Researcher: How does a small protein hold on to a surface where greasy side chains on strands lie beside loops bearing charges and exposed backbone? That is the problem at this site on a PQQ-dependent sugar dehydrogenase from Burkholderiales.

The target sequence is: PHRSFSNHKGGLVRFGPDGFLYLATGDGGGGGDPLGNGQNLDSLLGKLLRIDVRNASAAAPYAVPATNPFVGQPNRRGKIWAYGLRNPWRYAFDPPTGLLYIGDVGQGRFEEVDVSAAGAAGLNYGWNLMEATSCFGTASCDRAGLTLPVLEYGHDGNGGCSIIGGFVYRGSAIPELQGRYFYSDLCSGWLRSFVFSGGAATDPQQFIANMGSVISFGEDGQKELYVLTAAGQVLRIERAAP

The starting minibinder, 74 residues long, is: MEIDADVSGSFSVDVSDFSEKEIKEFKKEFAKYAKKIAKKVKKNSKGRKVKLYIVFLPDGDILLPFFLIRIFPK

Computed backbone of the complex, before any changes:
């Protein structure tokens, strides 16, 4: 028998501040999500899933949290926490605020950062109806009920090709960076950040123009940040010498 | 070398052509793979507690296997 491995990883598997395990999934990789998986609540693709592993056993490796937004609804998967995602490569919770930041990789025009309030369940991030704040494949589309990104950038000019989401900086070594969400791009390799305030990305800054091809961020036990590159470098974010 | 952060892997597998026996064997091999990684993580964790989670989420013709290896502070 043949075994098919597909590189359809959607992103991280991480515990949230609520103690539940989150799993991000991509839309299936079909270019433009032609099957509509992101919007289809009967599919686990294009989603952020939430499960309970606190009482895991061989017979019952997880439970569906009763507080998941679609539990008990016909033709809707109970594991779903949020939907309408394309390729949520990296996401991170900011523990002091409970905010969830998602770097969702775009199709052809835009990359985006989505932010949700602590405990905001069942959000529709809009894919494939929209790419970032633009209608996908149509001149107009209904935005009602969608959670639009707080930040987007294009694939030309000073943008990139694939957003690499990071973390909100909560370390102690660089106090002037406290509370800033850091992110990068696979193609462009810049180091950028913003402060999420008043429902918006504010005070955008670029700290480094090009670190090479960035594939992920890392966080140590002291909450200091690192950048991982495709070349195999692990770069620590540090205060510049005066 | 010390490993001090959680280690995980997640996958999307098309199982439309798999028999029930083949799915069971795949899960067994995936679990073996995850356990090998957990053993390496434990060796490099300086005696900290390490817990392995293995989950398979079915979605029609797609199986979503994942593992998470959590390292607890002392």
């Amino acid at each position: 028998p043949h075994r098919s491995f597909s590189n359809h990883k959607g992103g991280l598997v991480r515990f949230g501040p609520d103690g539940f395990l989150y799993l991000a999934t991509g839309d299936g990789g079909g270019g433009g999500d032609p099957l509509g998986n992101g919007q289809n609540l009967d599919s686990l693709l294009g989603k952020l899933l939430r499960i309970d592993v606190r009482n895991a056993s061989a017979a019952a490796p997880y439970a569906v949290p009763a507080t998941n937004p679609f539990v008990g609804q016909p033709n809707r998967r109970g594991k779903i926490w949020a939907y309408g995602l394309r390729n949520p490569w990296r996401y991170a919770f900011d523990p002091p605020t409970g905010l969830l930041y998602i770097g969702d990789v775009g199709q052809g025009r835009f990359e985006e950062v989505d932010v949700s309030a602590a405990g905001a369940a069942g959000l529709n991030y809009g894919w494939n109806l929209m790419e970032a704040t633009s209608c996908f494949g149509t001149a107009s589309c209904d935005r009602a009920g969608l959670t639009l990104p707080v930040l987007e950038y294009g694939h030309d000019g000073n943008g990139g090709c694939s957003i690499i989401g990071g973390f909100v900086y909560r370390g102690s070594a660089i106090p002037e960076l406290q509370g800033r969400y850091f992110y990068s791009d696979l193609c462009s390799g810049w180091l950028r950040s913003f402060v999420f305030s008043g429902g918006a990305a504010t005070d955008p800054q670029q700290f480094i123009a090009n670190m090479g091809s960035v594939i992920s961020f890392g966080e140590d036990g002291q909450k200091e940040l690192y950048v991982l590159t495709a070349a195999g470098q692990v770069l620590r974010i540090e205060r510049a010498a005066p | 070398m010390e490993i001090d952060a959680d280690v995980s892997g997640s996958f999307s597998v098309d199982v439309s052509d798999f028999s029930e026996k083949e799915i069971k064997e795949f899960k067994k091999e995936f679990a073996k793979y995850a356990k090998k990684i957990a053993k390496k993580v434990k060796k490099n964790s300086k005696g900290r507690k390490v817990k392995l989670y293995i989950v398979f989420l079915p979605d029609g013709d797609i199986l979503l296997p994942f593992f998470l290896i959590r390292i607890f502070p002392k």

Modeller: It has to cover nonpolar surface without leaving buried polar groups short of partners. The structures here are computed, so every effect on binding is a prediction rather than a measurement.

Researcher: The first round puts S10E/S12Q/L57E into the starting design. What happens?

Modeller: Computed binding goes down, and the starting design stays. Binder Leu57, on the second strand, rests against target Tyr62 and Lys79, while binder Ser10 and Ser12 only graze the surface. The variant has no reliable placement, so its contacts are unknown. Losing a nonpolar side chain at 57 may cost more than glutamate could gain from that lysine.

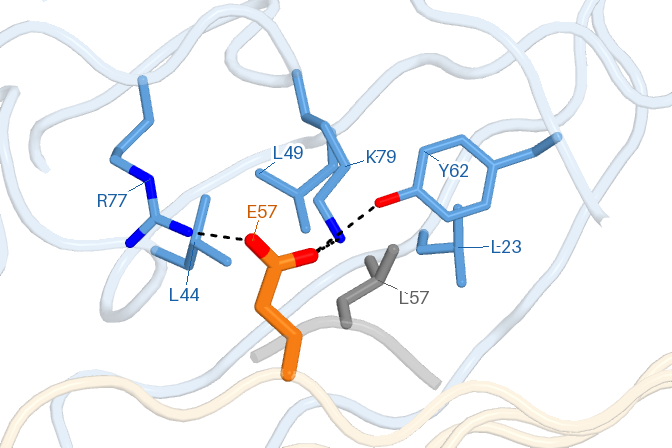
Binder edit L57E near target Leu44, Tyr62 and Lys79, with the old side chain gray, the new one orange and target residues blue. Dashes in these pictures mark polar contacts in a single prediction; the description keeps to bonds found in a majority of the models.

Researcher: What about D14Y/F18Y/Y53M?

Modeller: That set is predicted to be strongly deleterious and is dropped. Originally, binder Tyr53 lies against target Phe15 and Val53, and binder Phe18 against target Arg3, with binder Asp14 hardly involved. Losing the ring at 53 could matter, but without a trustworthy bound arrangement the three edits cannot be separated.

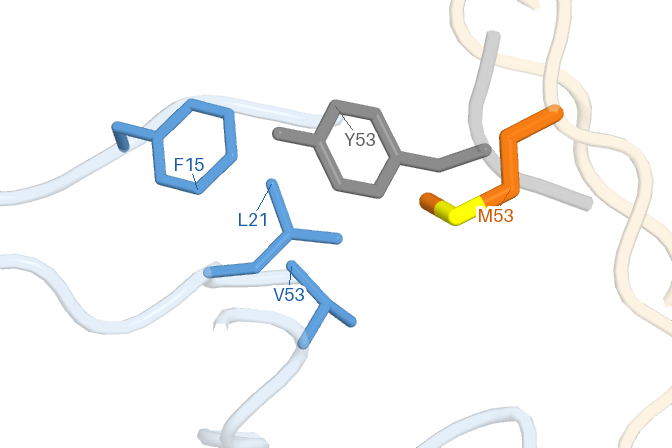
Binder edit Y53M beside target Phe15, Leu21 and Val53.

Researcher: How does F11E/P65A fare?

Modeller: It is expected to hurt badly, so the starting design remains. Binder Phe11, on the first strand, only brushes target Lys9, and binder Pro65, on the third, has no consistent partner. Those contacts do not explain the loss, and the variant cannot be placed with confidence.

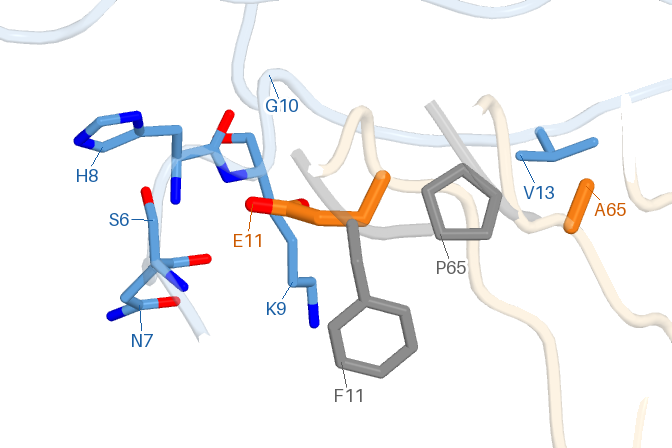
Binder edits F11E/P65A, laid onto the earlier design's pose, near target His8, Lys9 and Val13.

Researcher: And F26Y/L57F?

Modeller: Computed binding goes up, making this the best design so far. Binder Phe57 keeps leucine's contacts with target Tyr62 and Lys79 and also reaches target Leu23, Leu44, Leu49 and Ile51. The larger ring appears to fill a hydrophobic pocket more completely. Binder position 26, in the helix, has no steady contact before or after, so Phe57 is the likelier contributor, though it is not isolated. Nearby contacts shift, and binder Asp59 loses a hydrogen bond to target Ser43.

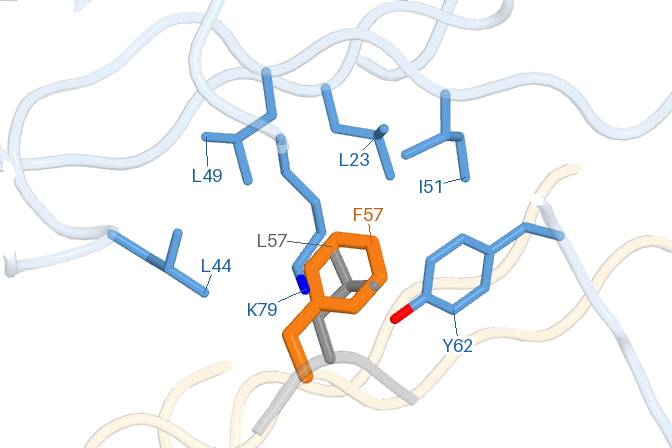
Binder edit L57F among target Leu23, Leu44, Leu49, Ile51, Tyr62 and Lys79.

Researcher: With those two carried forward, what does V13D/F57Y/L68Y do?

Modeller: Computed binding goes down sharply, and the edits are discarded. Beforehand, binder Val13 touches target His2, binder Phe57 occupies the pocket, and binder Leu68 covers target Val13 and Phe15. No dependable complex emerges afterward. Each edit adds a charge or hydroxyl to a nonpolar side chain, and burying those groups without partners could be costly.

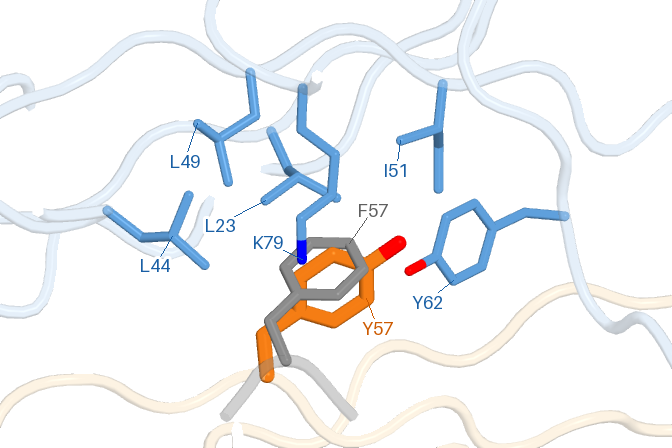
Binder edit F57Y with target Leu23, Leu44, Leu49, Ile51 and Tyr62.

Researcher: What comes of S8N/P58E/P65A?

Modeller: This round is predicted to be beneficial, and all three edits are kept. Binder Ser8 simply touches target Val13, whereas the longer Asn8 also hydrogen-bonds to its backbone, a plausible source of the gain. Binder Glu58 retains proline's backbone hydrogen bond to target Arg77, and binder Asp59 regains its bond to target Ser43. Binder Ala65 makes no lasting contact. Its acceptance here suggests that F11E was the trouble in their earlier pairing.

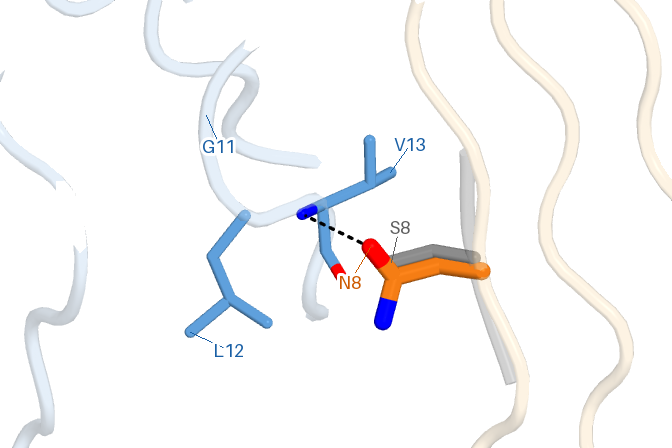
Binder edit S8N alongside target Gly11, Leu12 and Val13.

Researcher: What does F11A do alone?

Modeller: It is expected to help and joins the best design so far. By now binder Phe11 leans on target Phe5, and alanine preserves that contact, while binder Ser12 gains a backbone hydrogen bond to target His8. A small nonpolar side chain may let the strand settle closer, without the charge that glutamate would bring.

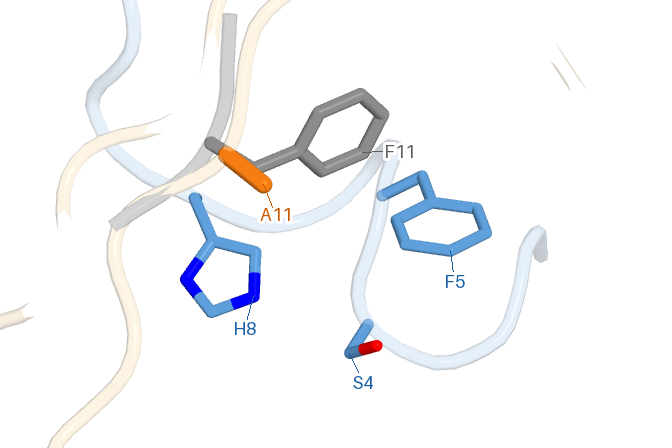
Binder edit F11A near target Ser4, Phe5 and His8.

Researcher: Next is D6N/F56A/F57L. How does it compare?

Modeller: Computed binding goes down a long way, so none is retained. Binder Leu57 still meets target Leu44, Tyr62 and Lys79 but falls short of target Leu23, Leu49 and Ile51. Binder Leu64 also loses target Leu44. Binder positions 6 and 56 make little or no contact either way. An underfilled pocket is a reasonable reading, although removing the ring at 56 could also disturb the binder's fold.

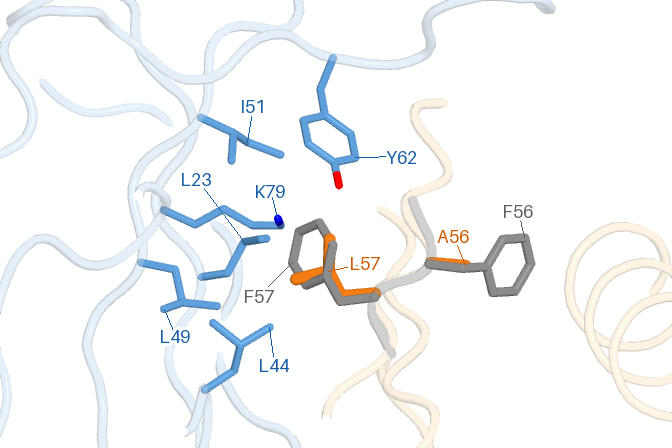
Binder edits F56A/F57L with target Leu23, Leu44, Leu49, Ile51 and Tyr62.

Researcher: And I37V?

Modeller: It is predicted to be neutral and is not adopted. Neither side chain at this binder helix position steadily touches the target. The backbone bond from binder Ser12 to target His8 disappears, which suggests that this bond alone does not explain the gain from F11A.

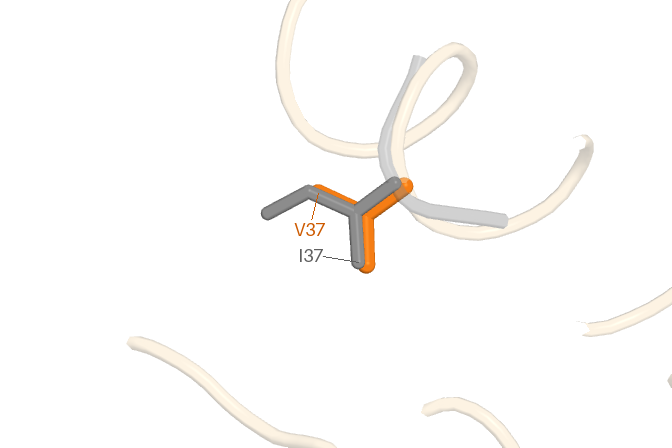
Binder edit I37V, with no target residue close enough to be drawn.

Researcher: What is the effect of E2D/Y53N?

Modeller: The pair is expected to hurt and is left out. Binder position 2 only skims target Asp220 with either acid. Binder Asn53 keeps target Val53 but loses target Phe15, and binder Phe57 slips away from target Leu23. A short polar amide probably cannot replace a broad ring on this nonpolar patch.

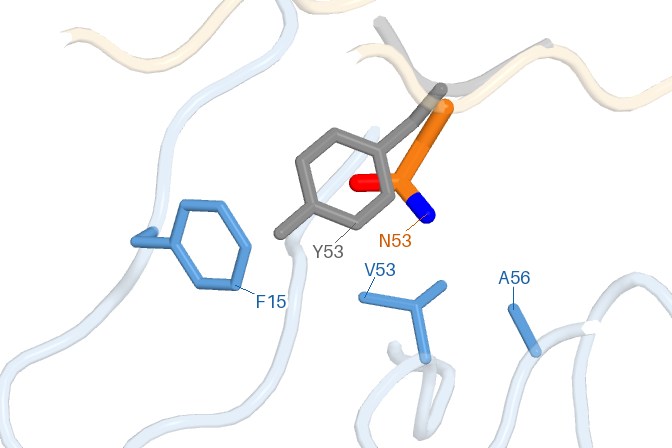
Binder edit Y53N beside target Phe15, Val53 and Ala56.

Researcher: How about D59K/F66Q/F67L?

Modeller: It is predicted to be highly deleterious and is set aside. Binder Asp59 forms a salt bridge with target Arg77 and hydrogen-bonds to target Ser43 and the backbone of target Leu44. Binder Phe66 covers target Val13 and Leu23, while binder Phe67 is marginal. The variant's position is uncertain, but lysine would bring like charges together and glutamine would put a polar group on greasy surface. Either could account for the loss.

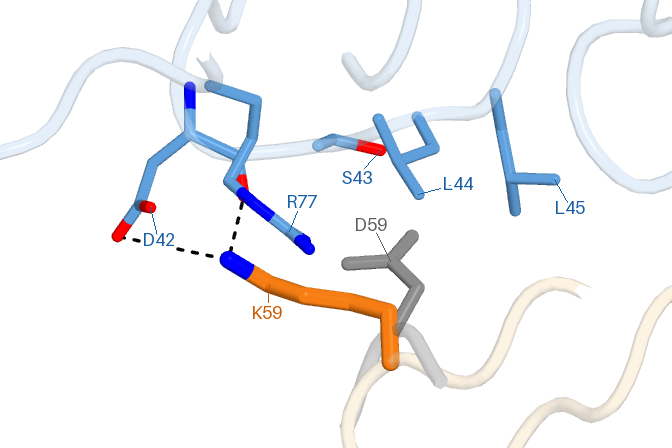
Binder edit D59K near target Ser43, Leu44 and Arg77.

Researcher: What happens with I3H/S12M/F30Y?

Modeller: Computed binding goes up, and this becomes the best design so far. Binder Met12 trades serine's contacts with target His8 for packing against target Lys9 and Leu45, which may suit its long, flexible, nonpolar chain. Binder His3 keeps target Tyr226 and exchanges target Gly218 for Asp220. Binder Tyr30 gives up phenylalanine's contact with target Phe5, and binder Leu64 picks up target Thr25. No single edit can take the credit.

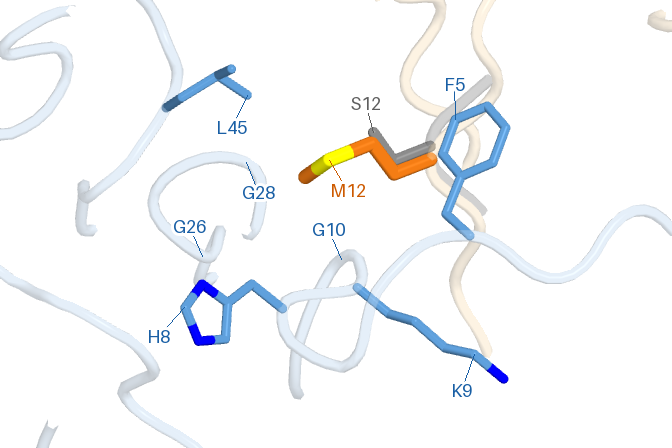
Binder edit S12M among target His8, Lys9, Gly10 and Leu45.

Researcher: And R70Y on that design?

Modeller: That edit is expected to hurt, so arginine stays. Both side chains at this third-strand position lie against target Phe15, and the contacts leave the difference unexplained.

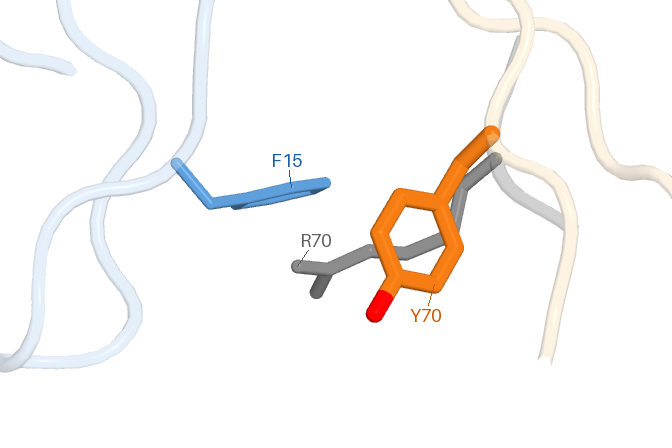
Binder edit R70Y next to target Phe15.

Researcher: What does E2R/Y33N bring?

Modeller: Computed binding is about unchanged, and the pair is not carried forward. Neither binder position, one in a loop and one in the helix, holds a steady contact before or after. Binder Met12 loses touch with target Lys9 at no evident cost.

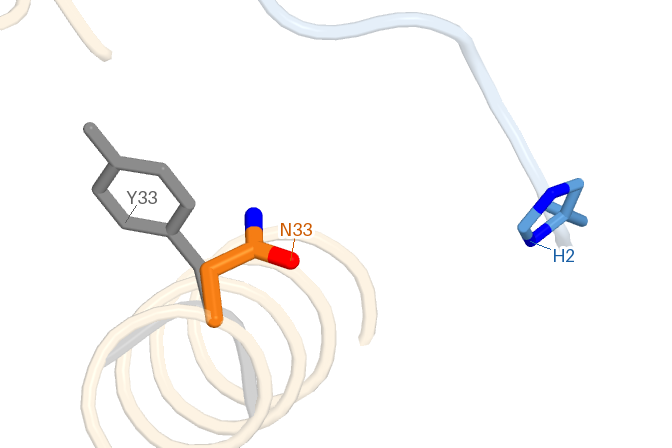
Binder edit Y33N with target His2.

Researcher: How does F18D/Y53V turn out?

Modeller: Computed binding goes down steeply, and both edits are dropped. Binder Asp18 replaces phenylalanine's packing against target Arg3 with a salt bridge, and the first strand gains backbone bonds to target Asn7. Yet binder Val53 loses target Phe15, keeping only target Val53. Exposed polar bonds compete with water and may not repay the lost aromatic packing.

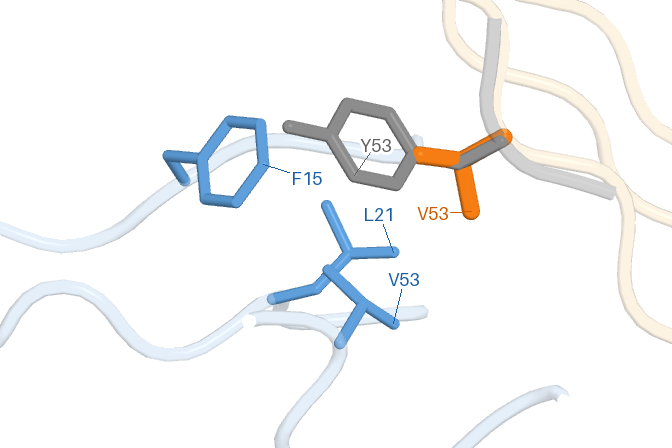
Binder edit Y53V beside target Phe15, Leu21 and Val53.

Researcher: And N8Q/M12P/I62T?

Modeller: The combination is predicted to be deleterious and is not kept. Binder Gln8 preserves asparagine's bond to the backbone of target Val13. Binder Pro12, however, loses target Lys9 and Leu45, and binder Thr62 scarcely reaches that leucine, which isoleucine covered. Binder Leu64 also loses target Thr25. Uncovering target Leu45 is a plausible cause, and proline may distort the strand too.

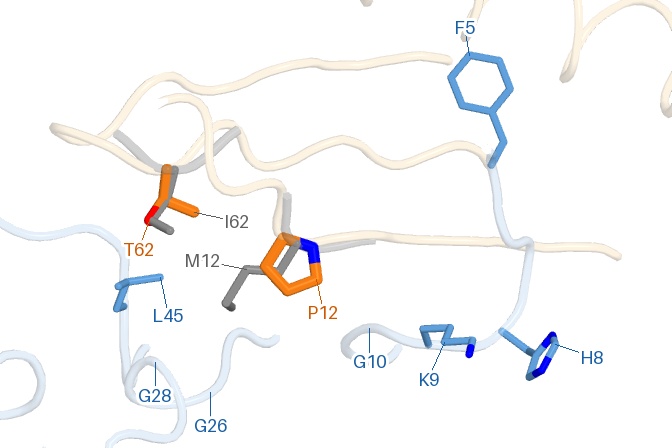
Binder edits M12P/I62T near target Lys9, Gly10 and Leu45.

Researcher: Which design is best overall?

Modeller: The one carrying I3H/S8N/F11A/S12M/F26Y/F30Y/L57F/P58E/P65A. Its predicted binding is far better than the starting design's, and its interface is modelled with confidence.

Its sequence is: MEHDADVNGSAMVDVSDFSEKEIKEYKKEYAKYAKKIAKKVKKNSKGRKVKLYIVFFEDGDILLAFFLIRIFPK

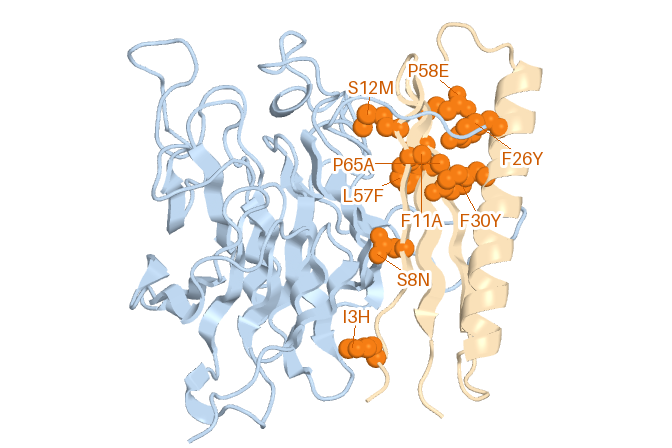
The whole final complex, with the target pale blue, the binder pale orange and side chains that differ from the start as orange spheres.

Researcher: So what does this target want from a binder?

Modeller: The predictions favor a broad nonpolar face on the binder's strands. Binder Phe57 fills the pocket around target Leu23, Leu49 and Ile51, and binder Tyr53 spans target Phe15 and Val53. Binder Val55, Leu64, Phe66 and Leu68 extend that face, while binder Met12 and Ile62 cover target Leu45.

Around it, they favor well-placed polar groups: an amide at binder position 8 for the backbone of target Val13, and binder Asp59 for target Ser43 and Arg77. In the binder they also prefer alanine to phenylalanine at 11 and arginine to tyrosine at 70, both isolated by single edits.

The warnings rest on combined edits and are less certain. The predictions disfavor designs that shrink binder position 57 or make it polar, remove the ring at 53, reverse the charge at 59, put charge at 11 or proline at 12, or trade nonpolar cover for polar side chains.